The site on elongation factor Ts poses a problem of mixed chemistry: nonpolar side chains on a helix and its neighbouring loops lie among histidines, a tyrosine and charged residues. A binder has to cover the greasy surface without stranding the polar groups around it. All structures and binding outcomes here come from computation, not from experiment.

Target sequence: MAKEDVIRLREETGAGVMECKRAFEEAGGDFVKAKKIIEEKGAAKAEKREGRETSAGRIEAYIHNGRVGALLELKSETDFAAKSEPFTELTHNLVLQLAAMPALNEEEFLTQAFIRDETKTVKDLITEVIAKVGENVKLGKFYRIEL

Starting minibinder, 84 residues: SNEEEERQVREFKEKAHKLKVMVADLIQRGLASEEDKEEVERLFERLAALQRKYAGVKDRPEVKYLNAEIEELKKQYEAAKAAQ

Here is the predicted structure of the unmutated complex.
Amino acid sequence: MAKEDVIRLREETGAGVMECKRAFEEAGGDFVKAKKIIEEKGAAKAEKREGRETSAGRIEAYIHNGRVGALLELKSETDFAAKSEPFTELTHNLVLQLAAMPALNEEEFLTQAFIRDETKTVKDLITEVIAKVGENVKLGKFYRIEL
Amino acid sequence: SNEEEERQVREFKEKAHKLKVMVADLIQRGLASEEDKEEVERLFERLAALQRKYAGVKDRPEVKYLNAEIEELKKQYEAAKAAQ
Repeated sequence: MAKEDVIRLREETGAGVMECKRAFEEAGGDFVKAKKIIEEKGAAKAEKREGRETSAGRIEAYIHNGRVGALLELKSETDFAAKSEPFTELTHNLVLQLAAMPALNEEEFLTQAFIRDETKTVKDLITEVIAKVGENVKLGKFYRIEL
Repeated sequence: SNEEEERQVREFKEKAHKLKVMVADLIQRGLASEEDKEEVERLFERLAALQRKYAGVKDRPEVKYLNAEIEELKKQYEAAKAAQ
């Protein structure tokens, strides 16, 4: 297990050093398998949070060249989570995704491949942040206008 | 055929738009880290691959305009990098 592989896995997943080391060991040193193990554990953690109410959040907007406008609400359980870097970065990435690629409804949006990393869906990005912040995170309202 | 060219122009416009939005955002937010610069460079590689894939319609006015926009983004990126 190379130190650089653990650093890279930590950077790509946001998981702690020990979690990345354990995932590498479980994967037999395979980076792709280790990353998948971390993602699957994050999905299980997010599933446990799924039913929790979300009364806080953040709204973000993006205008591209005056011709596409997107507005998106991302919701959390507390204002503390809503102000965290993982949450605010997610909110921006999602409004940017909406500006870049239209969606008819939430289900279509959640299943889109994330343009900056096509190995992940929008739903996967949300699941990862739930795992990082330890609170339920849900997509709220979103709107897109294009000229 | 003319219909095939129109389809290729439409496909190029849609796929390029996705990548241009991401590049414009990273440049506008200020290339704060080496990771941001690497990401912009990867996005330009994807745009270049699209330009090669759709080279058969490069002389269409819509594609010329798009390619000029991509070149302008590259100039903005290089200028932003040089200012650091």

The binder's first helix lays His17, Lys18, Val21 and Met22 across the target's His64, Leu96, Ala100, Met101 and Ile115, while its Asp25 hydrogen-bonds to target His92. Its second helix forms salt bridges with target Arg116 and Glu118. Edits always refer to the binder, and each variant is made from, and compared with, the best design so far.

## Variant 1: M22L and A24E

Together, M22L and A24E are predicted to improve binding. On the first helix, Leu22 keeps methionine's contacts with target Ile115 and Arg116 but loses Leu96. Where alanine hardly reached, Glu24 hydrogen-bonds to target Tyr62, His64 and the Asn65 backbone. These bonds may outweigh the loss of binder Arg46's polar contacts, although neither edit is isolated here. Both are carried forward.

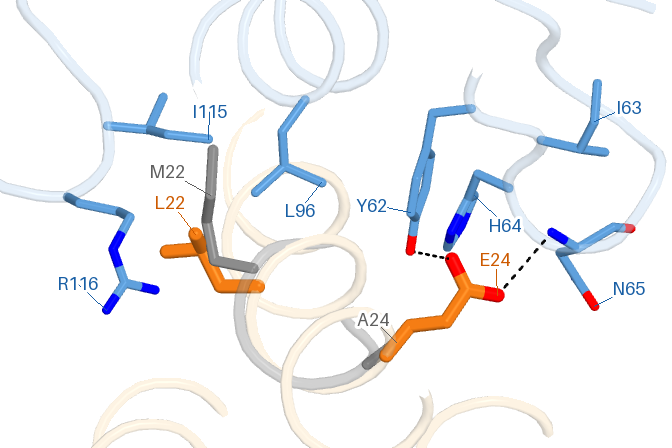
M22L and A24E, with old side chains gray, new ones orange, and target residues including Tyr62, His64, Ile115 and Arg116 blue. Only one of the repeated predictions is pictured each time, with dashes for its possible hydrogen bonds; some don't hold up in repeat predictions, and the text doesn't count them.

## Variant 2: L22K

L22K is predicted to be severely damaging. Leucine lies against target Ile115 and Arg116, whereas the lysine variant has no reliable bound structure. A positive charge probably fits poorly between a hydrocarbon side chain and an arginine. Leu22 stays.

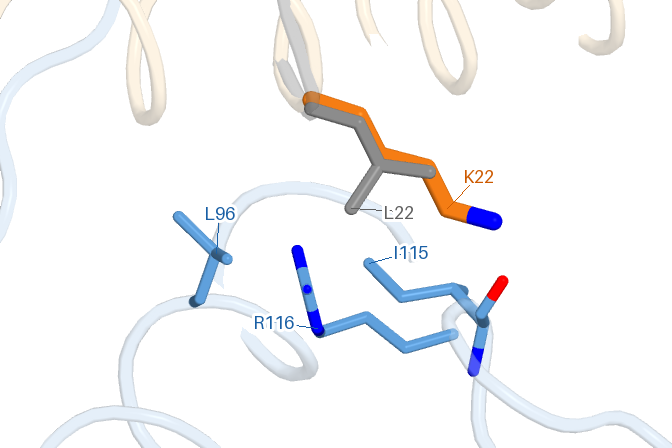
L22K, laid onto the earlier design's pose, with target Leu96, Ile115 and Arg116.

## Variant 3: E69V

On the third helix, E69V is predicted to impair binding greatly. Glutamate hydrogen-bonds to target Asn65, which a valine side chain cannot do. That loss is a plausible cause, but the modelled complex is too uncertain to show valine's contacts. Glu69 is retained.

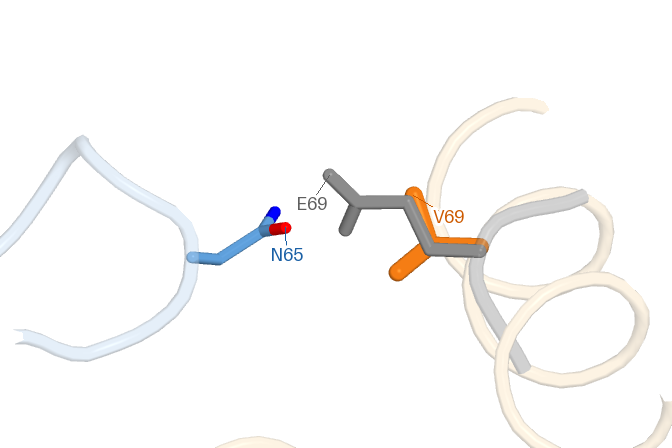
E69V beside target Asn65.

## Variant 4: H17M

H17M is predicted to be advantageous. Methionine gives up histidine's hydrogen bond to the target's Ala99 backbone, keeps contact with His64 and Ala100, and also reaches Val68. A flexible nonpolar chain may suit this largely hydrophobic patch better than a polar ring. The edit is kept.

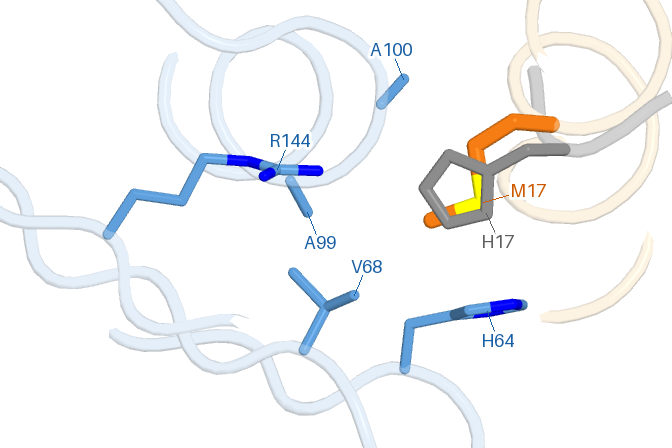
H17M among target His64, Val68, Ala99 and Ala100.

## Variant 5: K18R

K18R is predicted to impair binding. Arginine preserves the charge and, like lysine, rests against target Met101 and Ile115, so the contacts do not explain the decline. Lys18 remains.

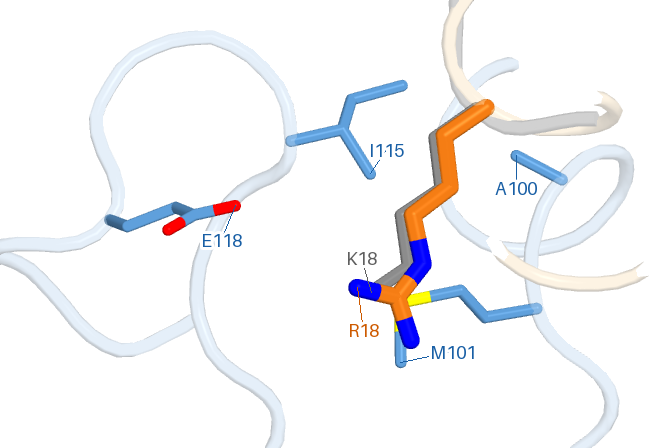
K18R with target Ala100, Met101, Ile115 and Glu118.

## Variant 6: K20L

K20L is predicted to improve binding. Leucine only grazes target His64, which lysine leaned against. Elsewhere, binder Lys13 gains a salt bridge to target Glu146, and binder Glu69 hydrogen-bonds to target His64 and settles against Asn65, while binder Met17 loses target Val68 and Ala100. The benefit may therefore be indirect, through a small shift in seating. Leu20 joins the best design so far.

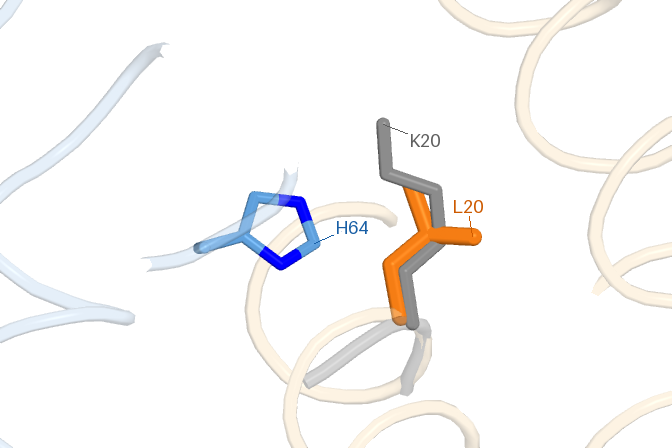
K20L next to target His64.

## Variant 7: M17I

M17I is predicted to be damaging. Methionine's contact with target His64 disappears, and isoleucine merely brushes Ala99, Ala100 and Glu146. Its shorter, β-branched chain may lack the necessary reach. Met17 stays.

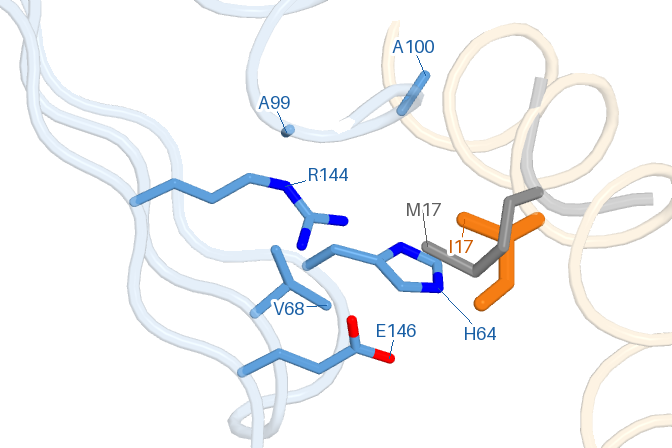
M17I with target His64, Ala99, Ala100 and Glu146.

## Variant 8: L20H and L22I

Combining L20H with L22I is predicted to impair binding sharply. His20 meets target His64 more fully than leucine does, and Ile22 still touches target Ile115 and Arg116. Binder Glu69 loses its hydrogen bond to His64, which may contribute, but the effect cannot be assigned to either edit. Neither is kept.

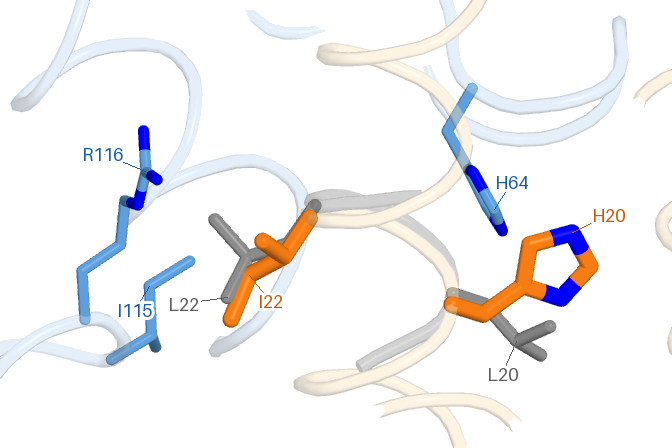
L20H and L22I with target His64, Ile115 and Arg116.

## Variant 9: L20P and R29K

The pair L20P and R29K is predicted to be highly damaging. Pro20, like leucine, skims target His64. Lys29 adds contact with target His92 but remains near the like charge of Arg116. The binder's Lys13 and Met17 lose their respective target partners, Glu146 and His64. Proline, lacking a backbone NH, may distort the first helix, though its effect is not isolated. Both edits are dropped.

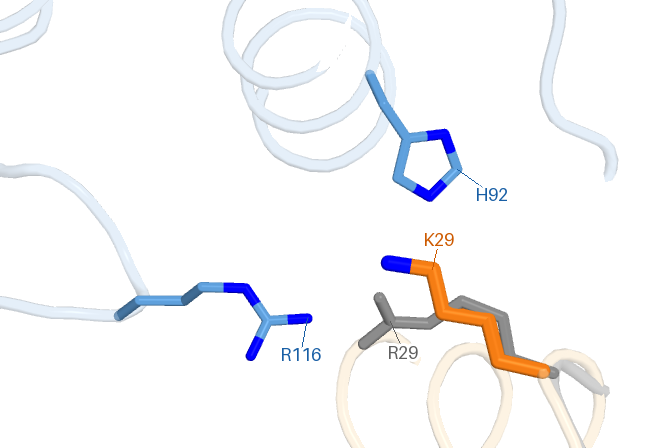
R29K near target His92 and Arg116.

## Variant 10: K18D and E39D

K18D with E39D is predicted to impair binding severely. Asp18 still touches target Ile115 but loses Met101 and the salt bridge to Glu118, which it could now repel. On the second helix, the shorter Asp39 no longer pairs with target Arg116. Either loss could matter, and neither edit is retained.

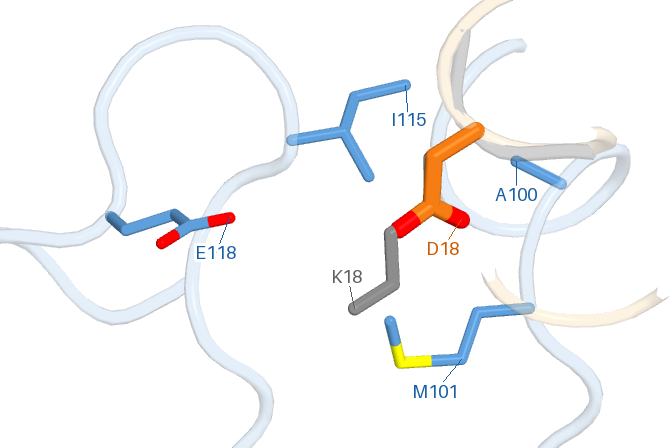
K18D with target Met101, Ile115 and Glu118.

## Variant 11: D25L

D25L is predicted to be strongly damaging. Leucine maintains contact with target Leu96 but loses His92, to which aspartate hydrogen-bonds. This suggests that the histidine needs a polar partner. Asp25 stays.

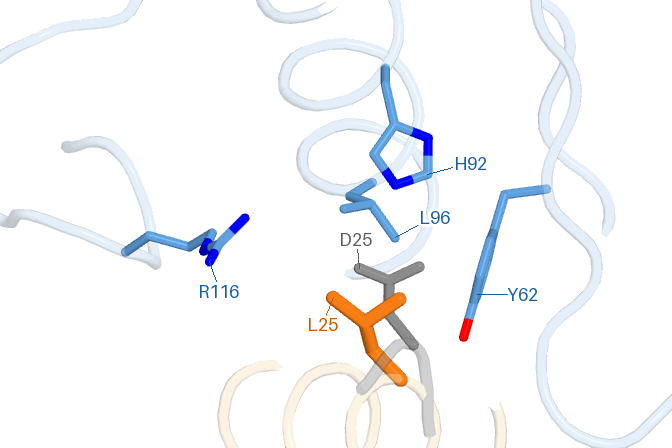
D25L among target Tyr62, His92, Leu96 and Arg116.

## Variant 12: M17F

M17F is predicted to impair binding. Phenylalanine keeps target His64 and adds Val68 and Ala100. However, binder Lys13, Val21 and Glu24 lose their respective contacts with target Glu146, His64 and the Asn65 backbone. The rigid ring may fill its patch at its neighbours' expense. Methionine is retained.

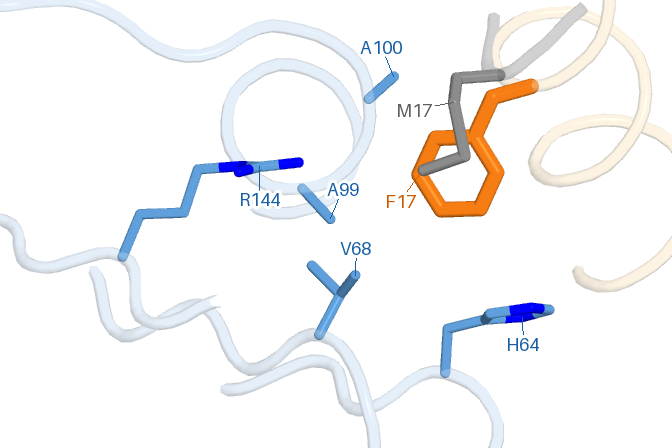
M17F with target His64, Val68 and Ala100.

## Variant 13: R29M

R29M is predicted to be tolerated, with little change either way. It removes a positive charge near target Arg116, but methionine finds no lasting contact, so the repulsion appears to cost little. The best design so far keeps Arg29.

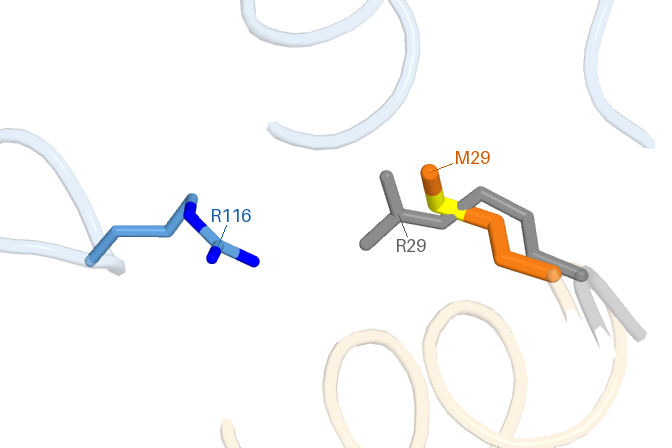
R29M near target Arg116.

## Variant 14: L22M

The reversion L22M is predicted to leave binding essentially unchanged. Both side chains lie against target Ile115 and Arg116, and either seems to supply adequate nonpolar surface. Leu22 remains.

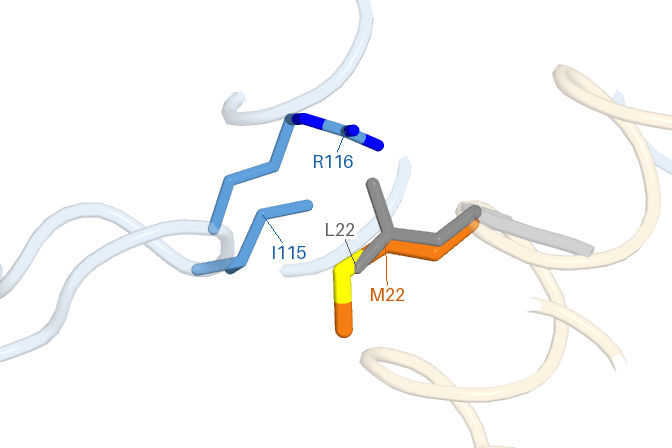
L22M beside target Ile115 and Arg116.

## Variant 15: E24A and E39Q

E24A and E39Q together are predicted to be tolerated. Ala24 forfeits the hydrogen bonds to target Tyr62, His64 and Asn65, and Gln39 loses the salt bridge to target Arg116, while binder Val21 gains contact with Tyr62. Those polar contacts may do little more than repay the cost of shedding water, which cautions against crediting Glu24 alone for the first variant's gain. Both glutamates stay.

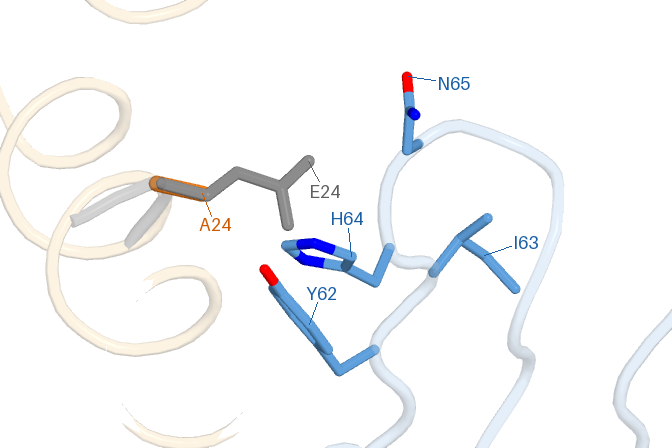
E24A with target Tyr62, Ile63, His64 and Asn65.

## Variant 16: D25I

D25I is predicted to impair binding greatly. Isoleucine touches target Tyr62 as well as His92 and Leu96, but cannot reproduce aspartate's hydrogen bond to His92. As with leucine, nonpolar contact seems a poor substitute for that bond. Asp25 is retained.

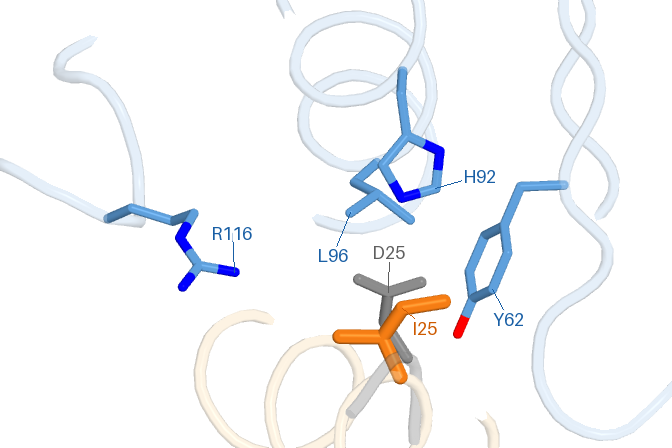
D25I among target Tyr62, His92 and Leu96.

## Variant 17: Q28R

Q28R is predicted to be neutral. Glutamine scarcely reaches target Tyr62, whereas arginine lies against it and hydrogen-bonds to both Tyr62 and the Ile63 backbone. The cost of ordering a long side chain may offset these gains. The edit is not carried forward.

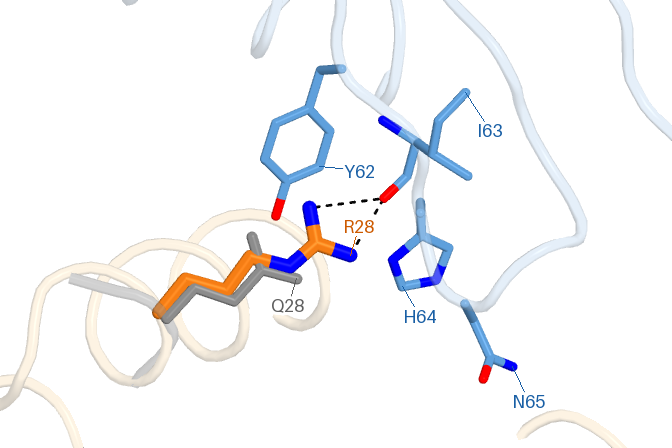
Q28R with target Tyr62, Ile63, His64 and Asn65.

## Variant 18: K18M and E69L

K18M combined with E69L is predicted to be severely damaging. Met18 preserves contact with target Met101 and Ile115 but loses the Glu118 salt bridge. Leu69 still touches target Asn65 but loses the hydrogen bonds to it and to His64, and binder Val21 also parts from His64. The missing polar groups are the likely cause, though their shares cannot be separated. Neither edit is kept.

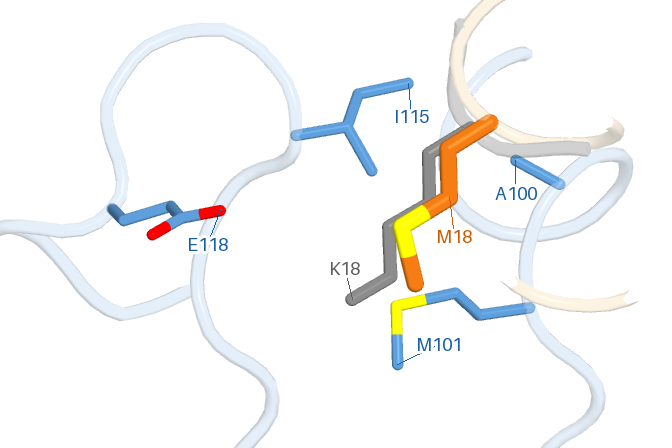
K18M with target Met101, Ile115 and Glu118.

## The resulting design

The best design overall is variant 6, which carries H17M, K20L, M22L and A24E. It is predicted to bind far better than the starting design, and its interface is modelled with confidence.

Final sequence: SNEEEERQVREFKEKAMKLLVLVEDLIQRGLASEEDKEEVERLFERLAALQRKYAGVKDRPEVKYLNAEIEELKKQYEAAKAAQ

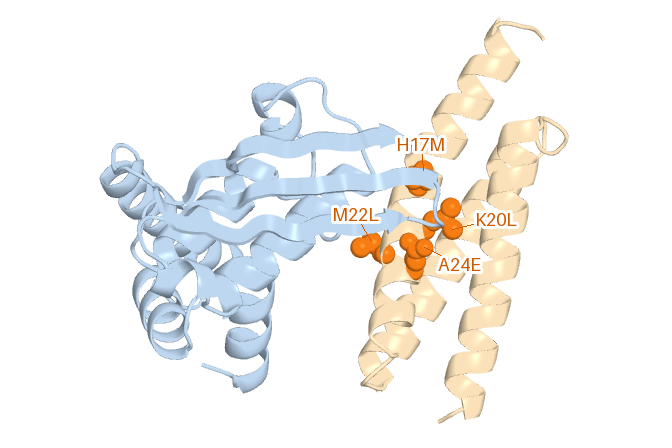
The whole final complex, with the target pale blue, the binder pale orange and side chains that differ from the start as orange spheres.

## What this target wants

The predictions favor a binder helix with a nonpolar centre and well-placed polar partners around it. Binder Val21, never varied, covers target His64, Leu96 and Ala100. Around it, position 17 prefers flexible methionine to histidine, isoleucine or phenylalanine, position 20 prefers leucine to lysine, and position 22 accepts leucine or methionine.

The clearest polar preferences are binder Asp25, facing target His92, and binder Glu69, facing target His64 and Asn65. At binder position 18, lysine fares better than arginine, offering hydrocarbon to target Met101 and Ile115 and a charge to Glu118. Binder Lys13 pairs with target Glu146 but is untested, and binder positions 24, 28, 29 and 39 appear permissive for the substitutions tried.

The predictions disfavor nonpolar replacements for Asp25 or Glu69 and lysine at position 22. On the weaker evidence of paired edits, they also disfavor proline within the first helix and loss of the positive charge at position 18. Throughout, they favor matching each side chain's shape and polarity to its neighbours over simply adding contacts.